# Mutations at the interface between an antibody Fv and a YozE family protein

The target was a YozE family protein from Ruminococcus sp.: MMTTTHKSPGGFYAWMMENYLNAQNRFADLARDMYEDYCFPHEDDYDAIYDYLVYDCGAATACIAVFRECWKMYQEAYAYA

The starting binder was an antibody Fv of 222 residues: VH: EVQLVQSGAEVKKPGASVKVSCKASGYTFTKFALYWVRQAPGQGLEWIGEIDPKNGETNFNEKFKSRATLTVDTSTSTAYLELSSLRSEDTAVYYCARLGKKDYWGQGTLVTVSS VL: DIQMTQSPSSLSASVGDRVTITCKASQNIHKIVAWFQQKPGKAPKGLIRSASKLQSGVPSRFSGSGSGTDFTLTISSLQPEDFATYYCQQHFGDTWTFGQGTKVEIK

Computed backbone of the complex, before any changes:
Amino acid sequence: MMTTTHKSPGGFYAWMMENYLNAQNRFADLARDMYEDYCFPHEDDYDAIYDYLVYDCGAATACIAVFRECWKMYQEAYAYA
Amino acid sequence: EVQLVQSGAEVKKPGASVKVSCKASGYTFTKFALYWVRQAPGQGLEWIGEIDPKNGETNFNEKFKSRATLTVDTSTSTAYLELSSLRSEDTAVYYCARLGKKDYWGQGTLVTVSS
Amino acid sequence: DIQMTQSPSSLSASVGDRVTITCKASQNIHKIVAWFQQKPGKAPKGLIRSASKLQSGVPSRFSGSGSGTDFTLTISSLQPEDFATYYCQQHFGDTWTFGQGTKVEIK
Repeated sequence: MMTTTHKSPGGFYAWMMENYLNAQNRFADLARDMYEDYCFPHEDDYDAIYDYLVYDCGAATACIAVFRECWKMYQEAYAYA
Repeated sequence: EVQLVQSGAEVKKPGASVKVSCKASGYTFTKFALYWVRQAPGQGLEWIGEIDPKNGETNFNEKFKSRATLTVDTSTSTAYLELSSLRSEDTAVYYCARLGKKDYWGQGTLVTVSS
Repeated sequence: DIQMTQSPSSLSASVGDRVTITCKASQNIHKIVAWFQQKPGKAPKGLIRSASKLQSGVPSRFSGSGSGTDFTLTISSLQPEDFATYYCQQHFGDTWTFGQGTKVEIK
């Protein structure tokens, strides 16, 4: 089976806005926090976002778990485009 | 200026409980998770758990989950670690800490458990 | 739990030496590693976050590198105040895990 990777322009940030900004679930809470935070990293870089959440925002484990899950869904969404 | 100031040293007998306080100042207490770490004499660092001061949610090292309780009092910006059913191997310095681009640690609280 | 294995357990070095300490994670933890310094009788002090980012106020002779499972702390020119125990630590998972520590002693 041949797979092609097809990423959303603007990476993870754009993907979260497109898919969750207007949803009503725990992933949407993260998307809205991202949208309202002008300093939130737009880099498509797990480590940059993690560093920001923990060291700038003081995020506890539950928030980080939501971010990890969103990142996994993002990667899976583009594995079979 | 951020500070974490812990309660004083304690001497306990096996089977007792201890409650260590950690008073935070110089930042918005509810913004950052607080962590508890201990260090037995001559040993390395051991993570106990974390608490989110915003909602009181906790996460523990499985080793301590049955005996440790983490709480906060947001009105006094104080976090607490309670450890029950103490044993001699619980003798250690207990630290609270807050991560950030500069980390902050309490000064440590020596808890000695001896018969 | 994610295990962190440090090496060496101890080393002896002279002022001015380049010191390298390594840490290996039991699984891929991206760059979610911090390094701490601890002197006897004192609380730990953060040096490096996110594998390579210098914490505020930490001298530039300290550096970190690595991604995935293999991480390194380097002190480019050891100073008298650098004789201490160093710990790596991960918080990629739901829990913190520390390495066992590396004691850096004066030769």

The site comprised a target helix carrying Tyr46, Asp47, Tyr50, Asp51, Tyr55 and Asp56, a loop from Gly58 to Ala60, and a following helix carrying Thr61, Ala65 and Arg68. All structures and binding outcomes here were computed predictions rather than experimental measurements. Residues were numbered sequentially along each chain, without an antibody numbering scheme.

In the starting model, light-chain His30, Ile32, His91 and Phe92 covered target Tyr46 and Tyr50, while light-chain Arg49, Ser50 and Lys53 gathered around target Asp51. Light-chain Asp94 formed a salt bridge with target Arg68. The heavy chain lay across the loop, and its Glu50 hydrogen-bonded to target Thr61. Each round was built on and compared with the baseline, the best design up to that point.

## The target loop and the Tyr46 and Arg68 flank

Round 1 combined heavy-chain p.Phe32Trp and p.Tyr35Ala with light-chain p.Phe92Leu, and ranked about level with the starting design, which remained the baseline. Heavy-chain Phe32 had rested on target Gly58, whereas the larger tryptophan spanned Tyr55 to Gly58. Alanine gave up a faint contact with target Ala59, and leucine preserved the contacts with target Tyr46 and Arg68. Gains and losses may have cancelled.

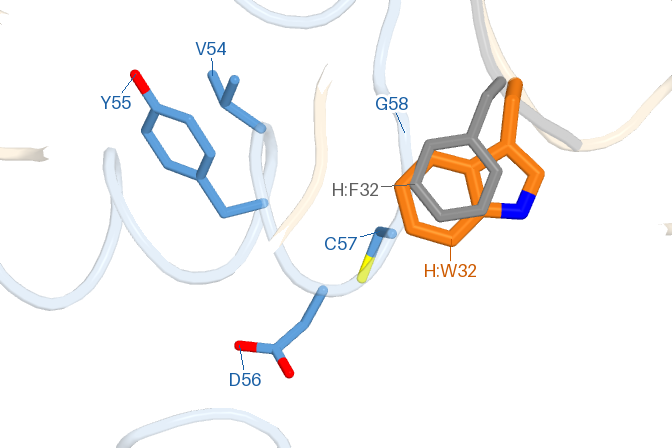
Heavy-chain p.Phe32Trp is shown beside target Val54 to Gly58, with the old side chain gray, the new one orange and target residues blue. In every panel, a dashed line is a polar contact in that particular model; the text follows the consensus of the predictions, so the two can differ.

Round 2 introduced heavy-chain p.Phe32Tyr, p.Glu50Lys and p.Gly100Leu, and was predicted to weaken binding greatly. The variant could not be placed reliably on the target. Lysine reversed the charge of a side chain that had accepted hydrogen bonds from target Thr61, a plausible cause that could not be separated from the other mutations.

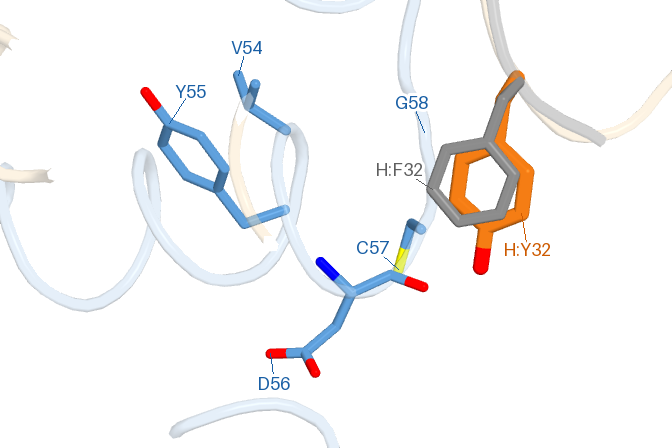
Heavy-chain p.Phe32Tyr is overlaid on the earlier design's pose beside target Val54 to Gly58.

In round 3, light-chain p.His30Tyr ranked worse than the baseline. Both rings lay against target Tyr46, so the larger one found no new partner. Elsewhere, heavy-chain Phe32 gained contact with target Asp56, and light-chain Ser50 lost its packing against target Asp51. These small shifts did not clearly explain the result.

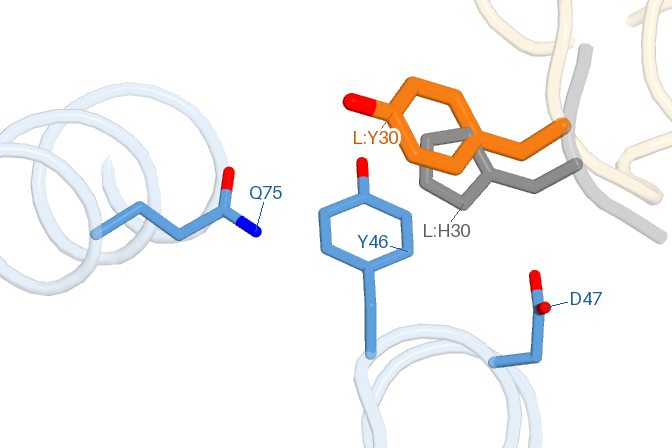
Light-chain p.His30Tyr is shown with target Tyr46, Asp47 and Gln75.

Light-chain p.Gly93Asp, in round 4, was predicted to strengthen binding and was carried forward. Like the glycine, the aspartate only grazed target Arg68, although heavy-chain Asn59 gained a hydrogen bond to target Thr61. A second carboxylate beside light-chain Asp94 may have attracted the positive arginine, since opposite charges interact even without a direct salt bridge.

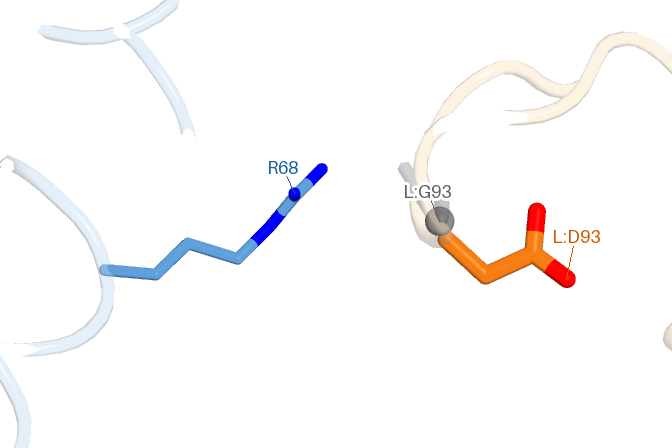
Light-chain p.Gly93Asp is shown next to target Arg68.

## Target Thr61 and the light-chain CDR3

Round 5 joined heavy-chain p.Glu50Leu and p.Glu57Ile to light-chain p.His91Trp, and was strongly disfavored by the calculation. No dependable complex emerged. Leucine could not reproduce the glutamate's hydrogen bonds to target Thr61, and tryptophan may have been too bulky where histidine had bonded to target Tyr50 and Tyr55. Heavy-chain Glu57 had only brushed target Ala62.

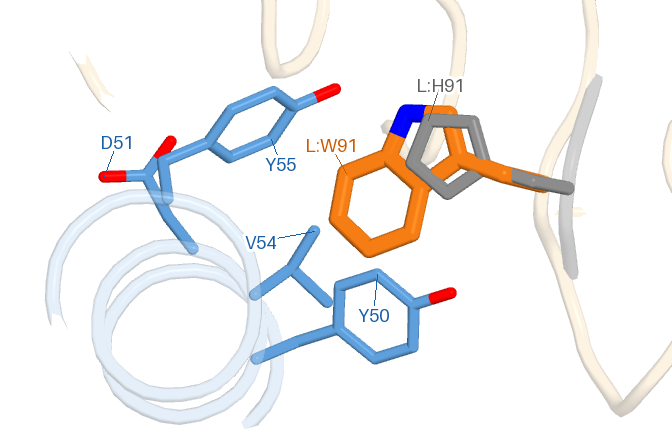
Light-chain p.His91Trp is superimposed on the earlier design's pose with target Tyr50, Asp51, Val54 and Tyr55.

Round 6 tested heavy-chain p.Glu50Met alone, and it was predicted to impair binding severely. The glutamate had hydrogen-bonded to both the backbone and the side chain of target Thr61, and with methionine the binder had no well-defined placement. Because methionine has a similar length but is nonpolar, the carboxylate appeared to be what this position needed.

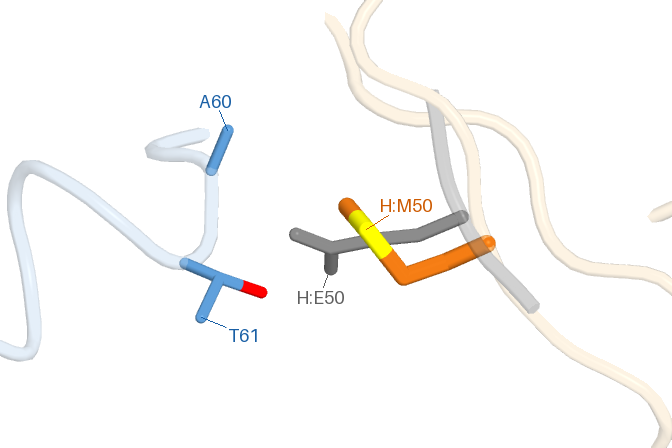
Heavy-chain p.Glu50Met is shown with target Ala60 and Thr61.

Round 7, light-chain p.Phe92Trp, left the ranking essentially unchanged and was not kept. The hydrogen bond to target Arg68 persisted, as it came from the binder's backbone. Tryptophan settled against target Tyr46 while light-chain His30 lost that contact, suggesting that one ring had simply taken over from another.

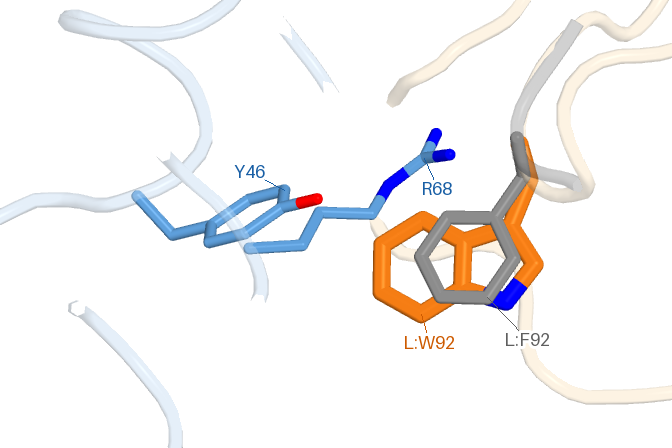
Light-chain p.Phe92Trp is shown with target Tyr46 and Arg68.

## The Asp47 to Tyr55 face and its surroundings

In round 8, heavy-chain p.Gly100Tyr with light-chain p.Lys31Val and p.Asp94His ranked far worse. The modelled arrangement was too uncertain to assign new contacts. Histidine removed the acid that had paired with target Arg68, valine removed a positive charge beside target Asp47, and tyrosine added bulk near target Tyr55. Any of these could have contributed.

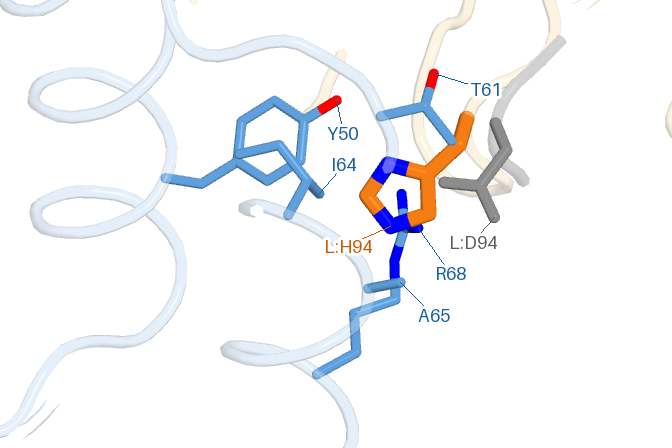
Light-chain p.Asp94His is overlaid on the earlier design's pose with target Tyr50, Thr61, Ile64, Ala65 and Arg68.

Round 9 made heavy-chain p.Phe32Ala and p.Tyr35Gly together with light-chain p.Lys31Leu, a set expected to hurt binding substantially. Leucine retained the lysine's contacts with target Asp47, but alanine scarcely reached target Gly58 and glycine had no stable partner. The binder shifted, and light-chain Arg49 lost its packing against target Asp51. Removing both aromatic rings may have deprived the target loop of support.

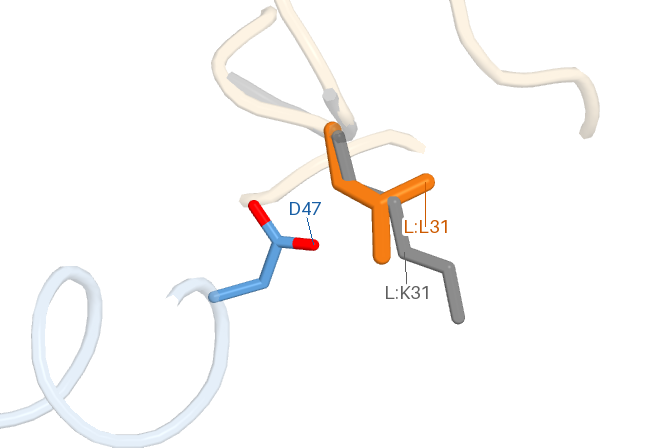
Light-chain p.Lys31Leu is shown beside target Asp47.

Round 10 comprised heavy-chain p.Asn59Glu and p.Gly100Leu with light-chain p.Ile32Thr, and was predicted to weaken binding. Glutamate stayed against target Thr61 but lost the asparagine's hydrogen bond. Heavy-chain Leu100 and Lys101 engaged target Tyr55, while their neighbor Leu99 lost contact with it. Threonine still met target Tyr50, though with less nonpolar surface to offer. The new contacts apparently did not make up for these losses.

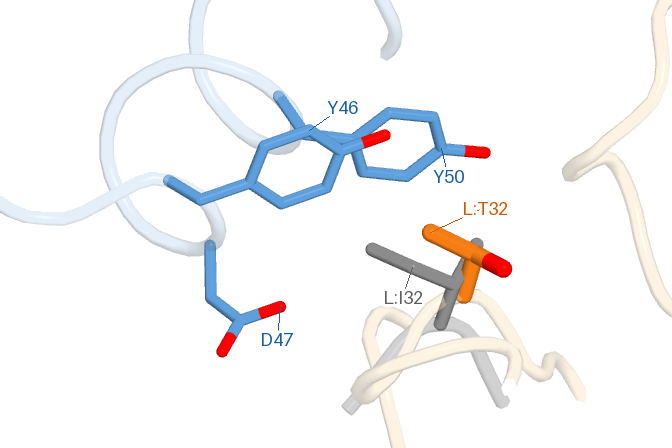
Light-chain p.Ile32Thr is shown with target Tyr46, Asp47 and Tyr50.

In round 11, heavy-chain p.Phe32Leu with light-chain p.Arg49Tyr and p.His91Ile was heavily disfavored by the calculation, which found no convincing binding mode. Tyrosine could not replace the arginine's salt bridge to target Asp51, nor isoleucine the histidine's side-chain hydrogen bond to target Tyr55. This face of the target seemed to need polar partners despite its aromatic rings, although no mutation was isolated.

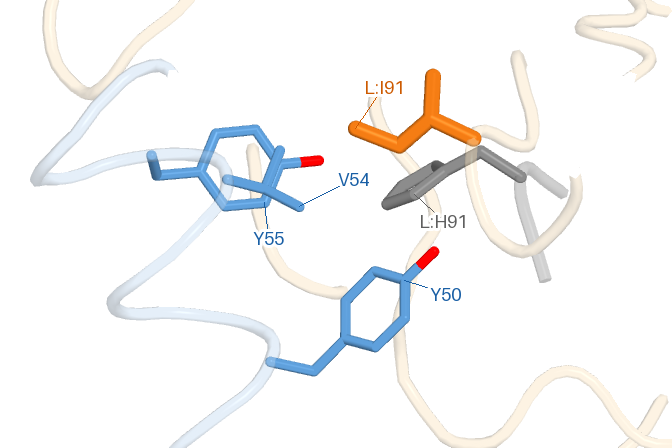
Light-chain p.His91Ile is shown with target Tyr50, Val54 and Tyr55.

Heavy-chain p.Gly100Tyr, tested alone in round 12, ranked far below the baseline. Glycine had made only glancing contact with target Tyr55, yet the tyrosine variant could not be positioned with confidence. Leucine had been accommodated in round 10, albeit in a lower-ranked design, so the large rigid ring may have exceeded the available space or distorted the binder's loop.

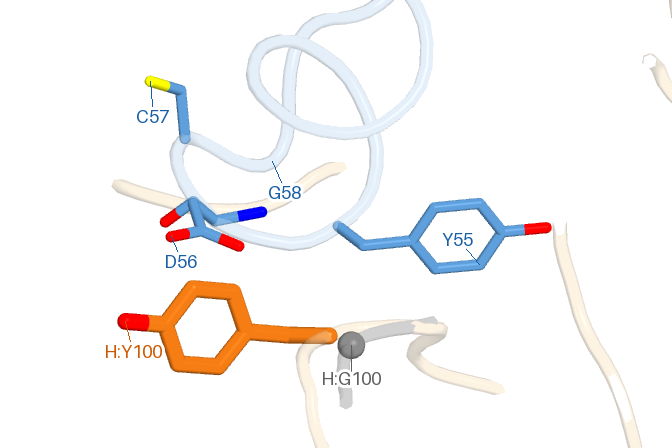
Heavy-chain p.Gly100Tyr is superimposed on the earlier design's pose beside target Tyr55 to Gly58.

## The Cys57 rim and the contacts around Asp51

Round 13 introduced heavy-chain p.Lys31Gln, which made little difference to predicted binding and was not retained. Lysine had leaned on target Cys57, whereas glutamine only skimmed Asp56 to Gly58. Light-chain His91 also lost its packing against target Tyr50. The lysine side chain therefore seemed to contribute little.

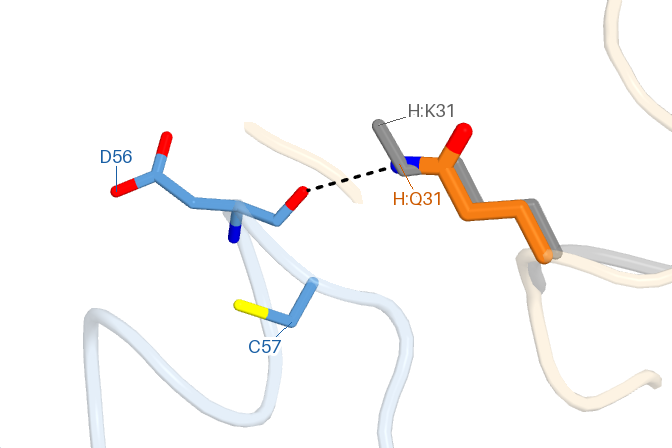
Heavy-chain p.Lys31Gln is shown with target Asp56 and Cys57.

In round 14, heavy-chain p.Gly100Ser with light-chain p.Arg49Tyr and p.Ser50Val was predicted to impair binding. Serine remained marginal to target Tyr55, the new tyrosine lay against that residue, and valine contacted target Tyr50, Asp51 and Tyr55. However, the salt bridge and hydrogen bond from these light-chain positions to Asp51 were gone, as was the backbone bond from light-chain His91 to target Tyr50. Broader packing was probably a poor exchange for these polar contacts.

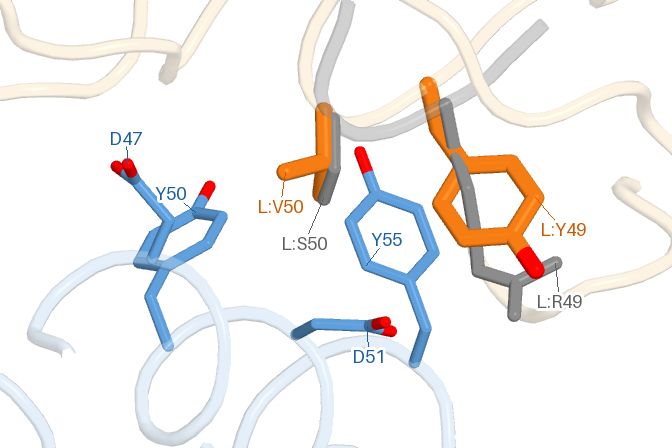
Light-chain p.Ser50Val and p.Arg49Tyr are shown with target Asp47, Tyr50, Asp51 and Tyr55.

Round 15, light-chain p.Ile32Arg, was expected to hurt binding. Arginine kept the isoleucine's contact with target Tyr50, reached Tyr46, and formed salt bridges with Asp47 and Asp51. At the same time, light-chain Arg49 lost its salt bridge to target Asp51, and both it and light-chain Ser50 lost their packing there. The new arginine appeared to compete for an acid that already had partners.

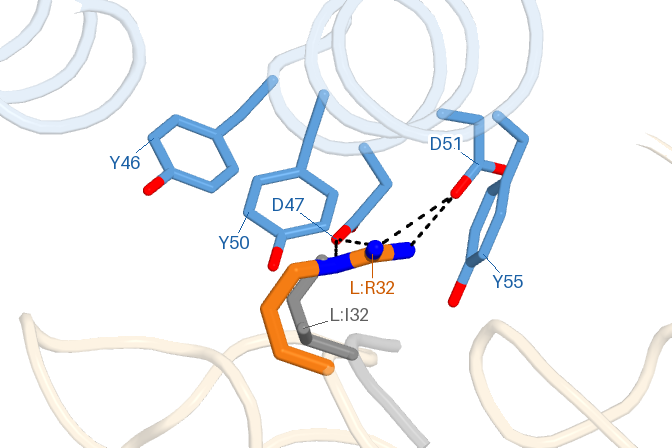
Light-chain p.Ile32Arg is shown with target Tyr46, Asp47, Tyr50, Asp51 and Tyr55.

## The Tyr46 flank and the Thr61 contact

Round 16 combined heavy-chain p.Lys31Val with light-chain p.His30Arg and p.Phe92Gly; the set was favored by the calculation and became the baseline. Arginine kept the histidine's contact with target Tyr46, which light-chain Ile32 now also reached. Valine only grazed target Cys57 and Gly58, and glycine lost the backbone hydrogen bond to target Arg68.

Elsewhere, heavy-chain Lys101 gained a backbone hydrogen bond with target Tyr55 and packing against Asp56. Hydrogen bonds from heavy-chain Asn59 to target Thr61 and from the light-chain His91 backbone to target Tyr50 were lost. The interface may have settled more favorably as a whole, but no single mutation could be credited.

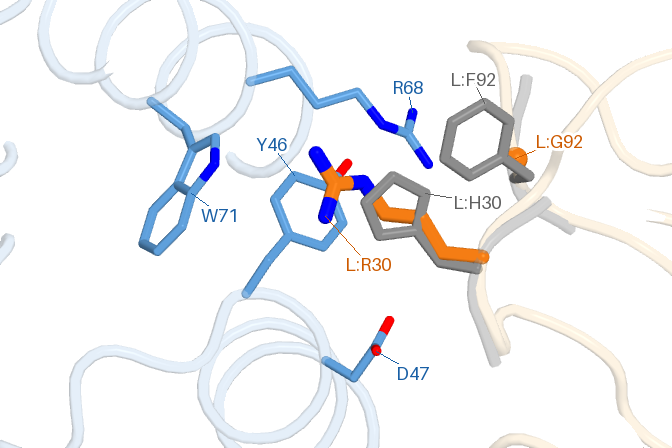
Light-chain p.His30Arg and p.Phe92Gly are shown with target Tyr46, Asp47, Arg68 and Trp71.

In round 17, heavy-chain p.Glu50Asp was predicted to improve binding and was kept. Aspartate preserved the hydrogen bonds to target Thr61 while giving up the glutamate's packing there. Heavy-chain Tyr35 gained a hydrogen bond to the backbone of target Ala59, heavy-chain Glu57 met target Ala62, and light-chain Ile32 met target Asp47. The newly gained contacts of heavy-chain Lys101 disappeared, as did the packing of light-chain Asp94 against target Thr61. The shorter acid may have let the target loop sit closer while retaining the carboxylate that lysine, leucine and methionine had lacked.

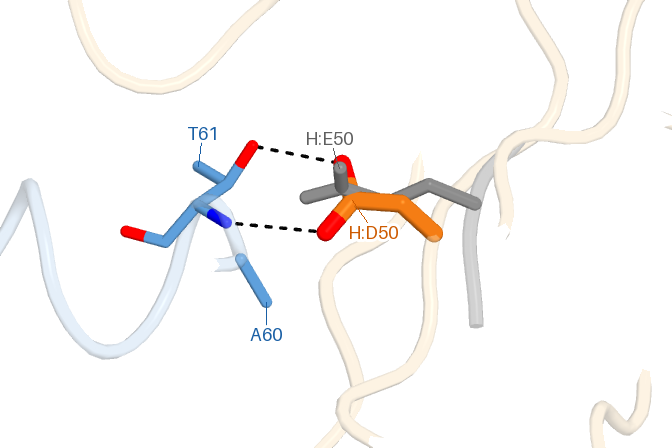
Heavy-chain p.Glu50Asp is shown with target Ala60 and Thr61.

## The whole interface

The best design overall came from round 17: VH: EVQLVQSGAEVKKPGASVKVSCKASGYTFTVFALYWVRQAPGQGLEWIGDIDPKNGETNFNEKFKSRATLTVDTSTSTAYLELSSLRSEDTAVYYCARLGKKDYWGQGTLVTVSS VL: DIQMTQSPSSLSASVGDRVTITCKASQNIRKIVAWFQQKPGKAPKGLIRSASKLQSGVPSRFSGSGSGTDFTLTISSLQPEDFATYYCQQHGDDTWTFGQGTKVEIK

It carried heavy-chain p.Lys31Val and p.Glu50Asp, and light-chain p.His30Arg, p.Phe92Gly and p.Gly93Asp. It ranked far better than the starting design, and its interface was predicted with confidence.

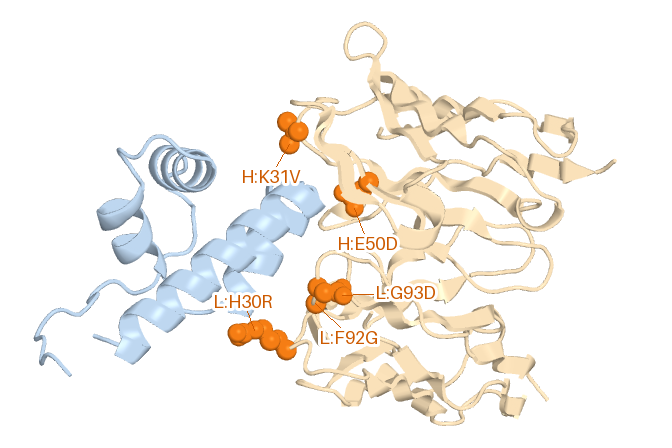
The final complex is shown with the target pale blue, the binder pale orange and the side chains that differ from the start as orange spheres.

On the heavy chain, the predictions favored an acid at position 50, preferably aspartate, to accept hydrogen bonds from target Thr61. Phe32, Ala33 and Tyr35 supported the target loop through packing and bonds to its backbone, and nonpolar Leu99 covered target Tyr55. Position 100 fared best as glycine, whereas position 31 tolerated change.

On the light chain, the favored designs kept the basic and hydroxyl side chains of Arg49, Ser50 and Lys53 around target Asp51, with nonpolar Ile32 and hydrogen-bonding His91 against target Tyr50. In the final model, light-chain Arg30 lay against target Tyr46, while target Arg68 was held by the backbone of light-chain residues 91 to 93 and by Asp94. Acids suited positions 93 and 94, and position 92 needed no aromatic ring. Several of these preferences rested only on modelled contacts or combined mutations.

The single mutations to avoid were methionine at heavy-chain 50, tyrosine at heavy-chain 100 or light-chain 30, and arginine at light-chain 32. Combinations that stripped the aromatic rings from beside the target loop, or replaced light-chain Arg49 or His91, were also disfavored. Overall, the predictions favored keeping matched polar partners for target Asp51, Thr61 and Arg68 over adding bulk or extra contacts.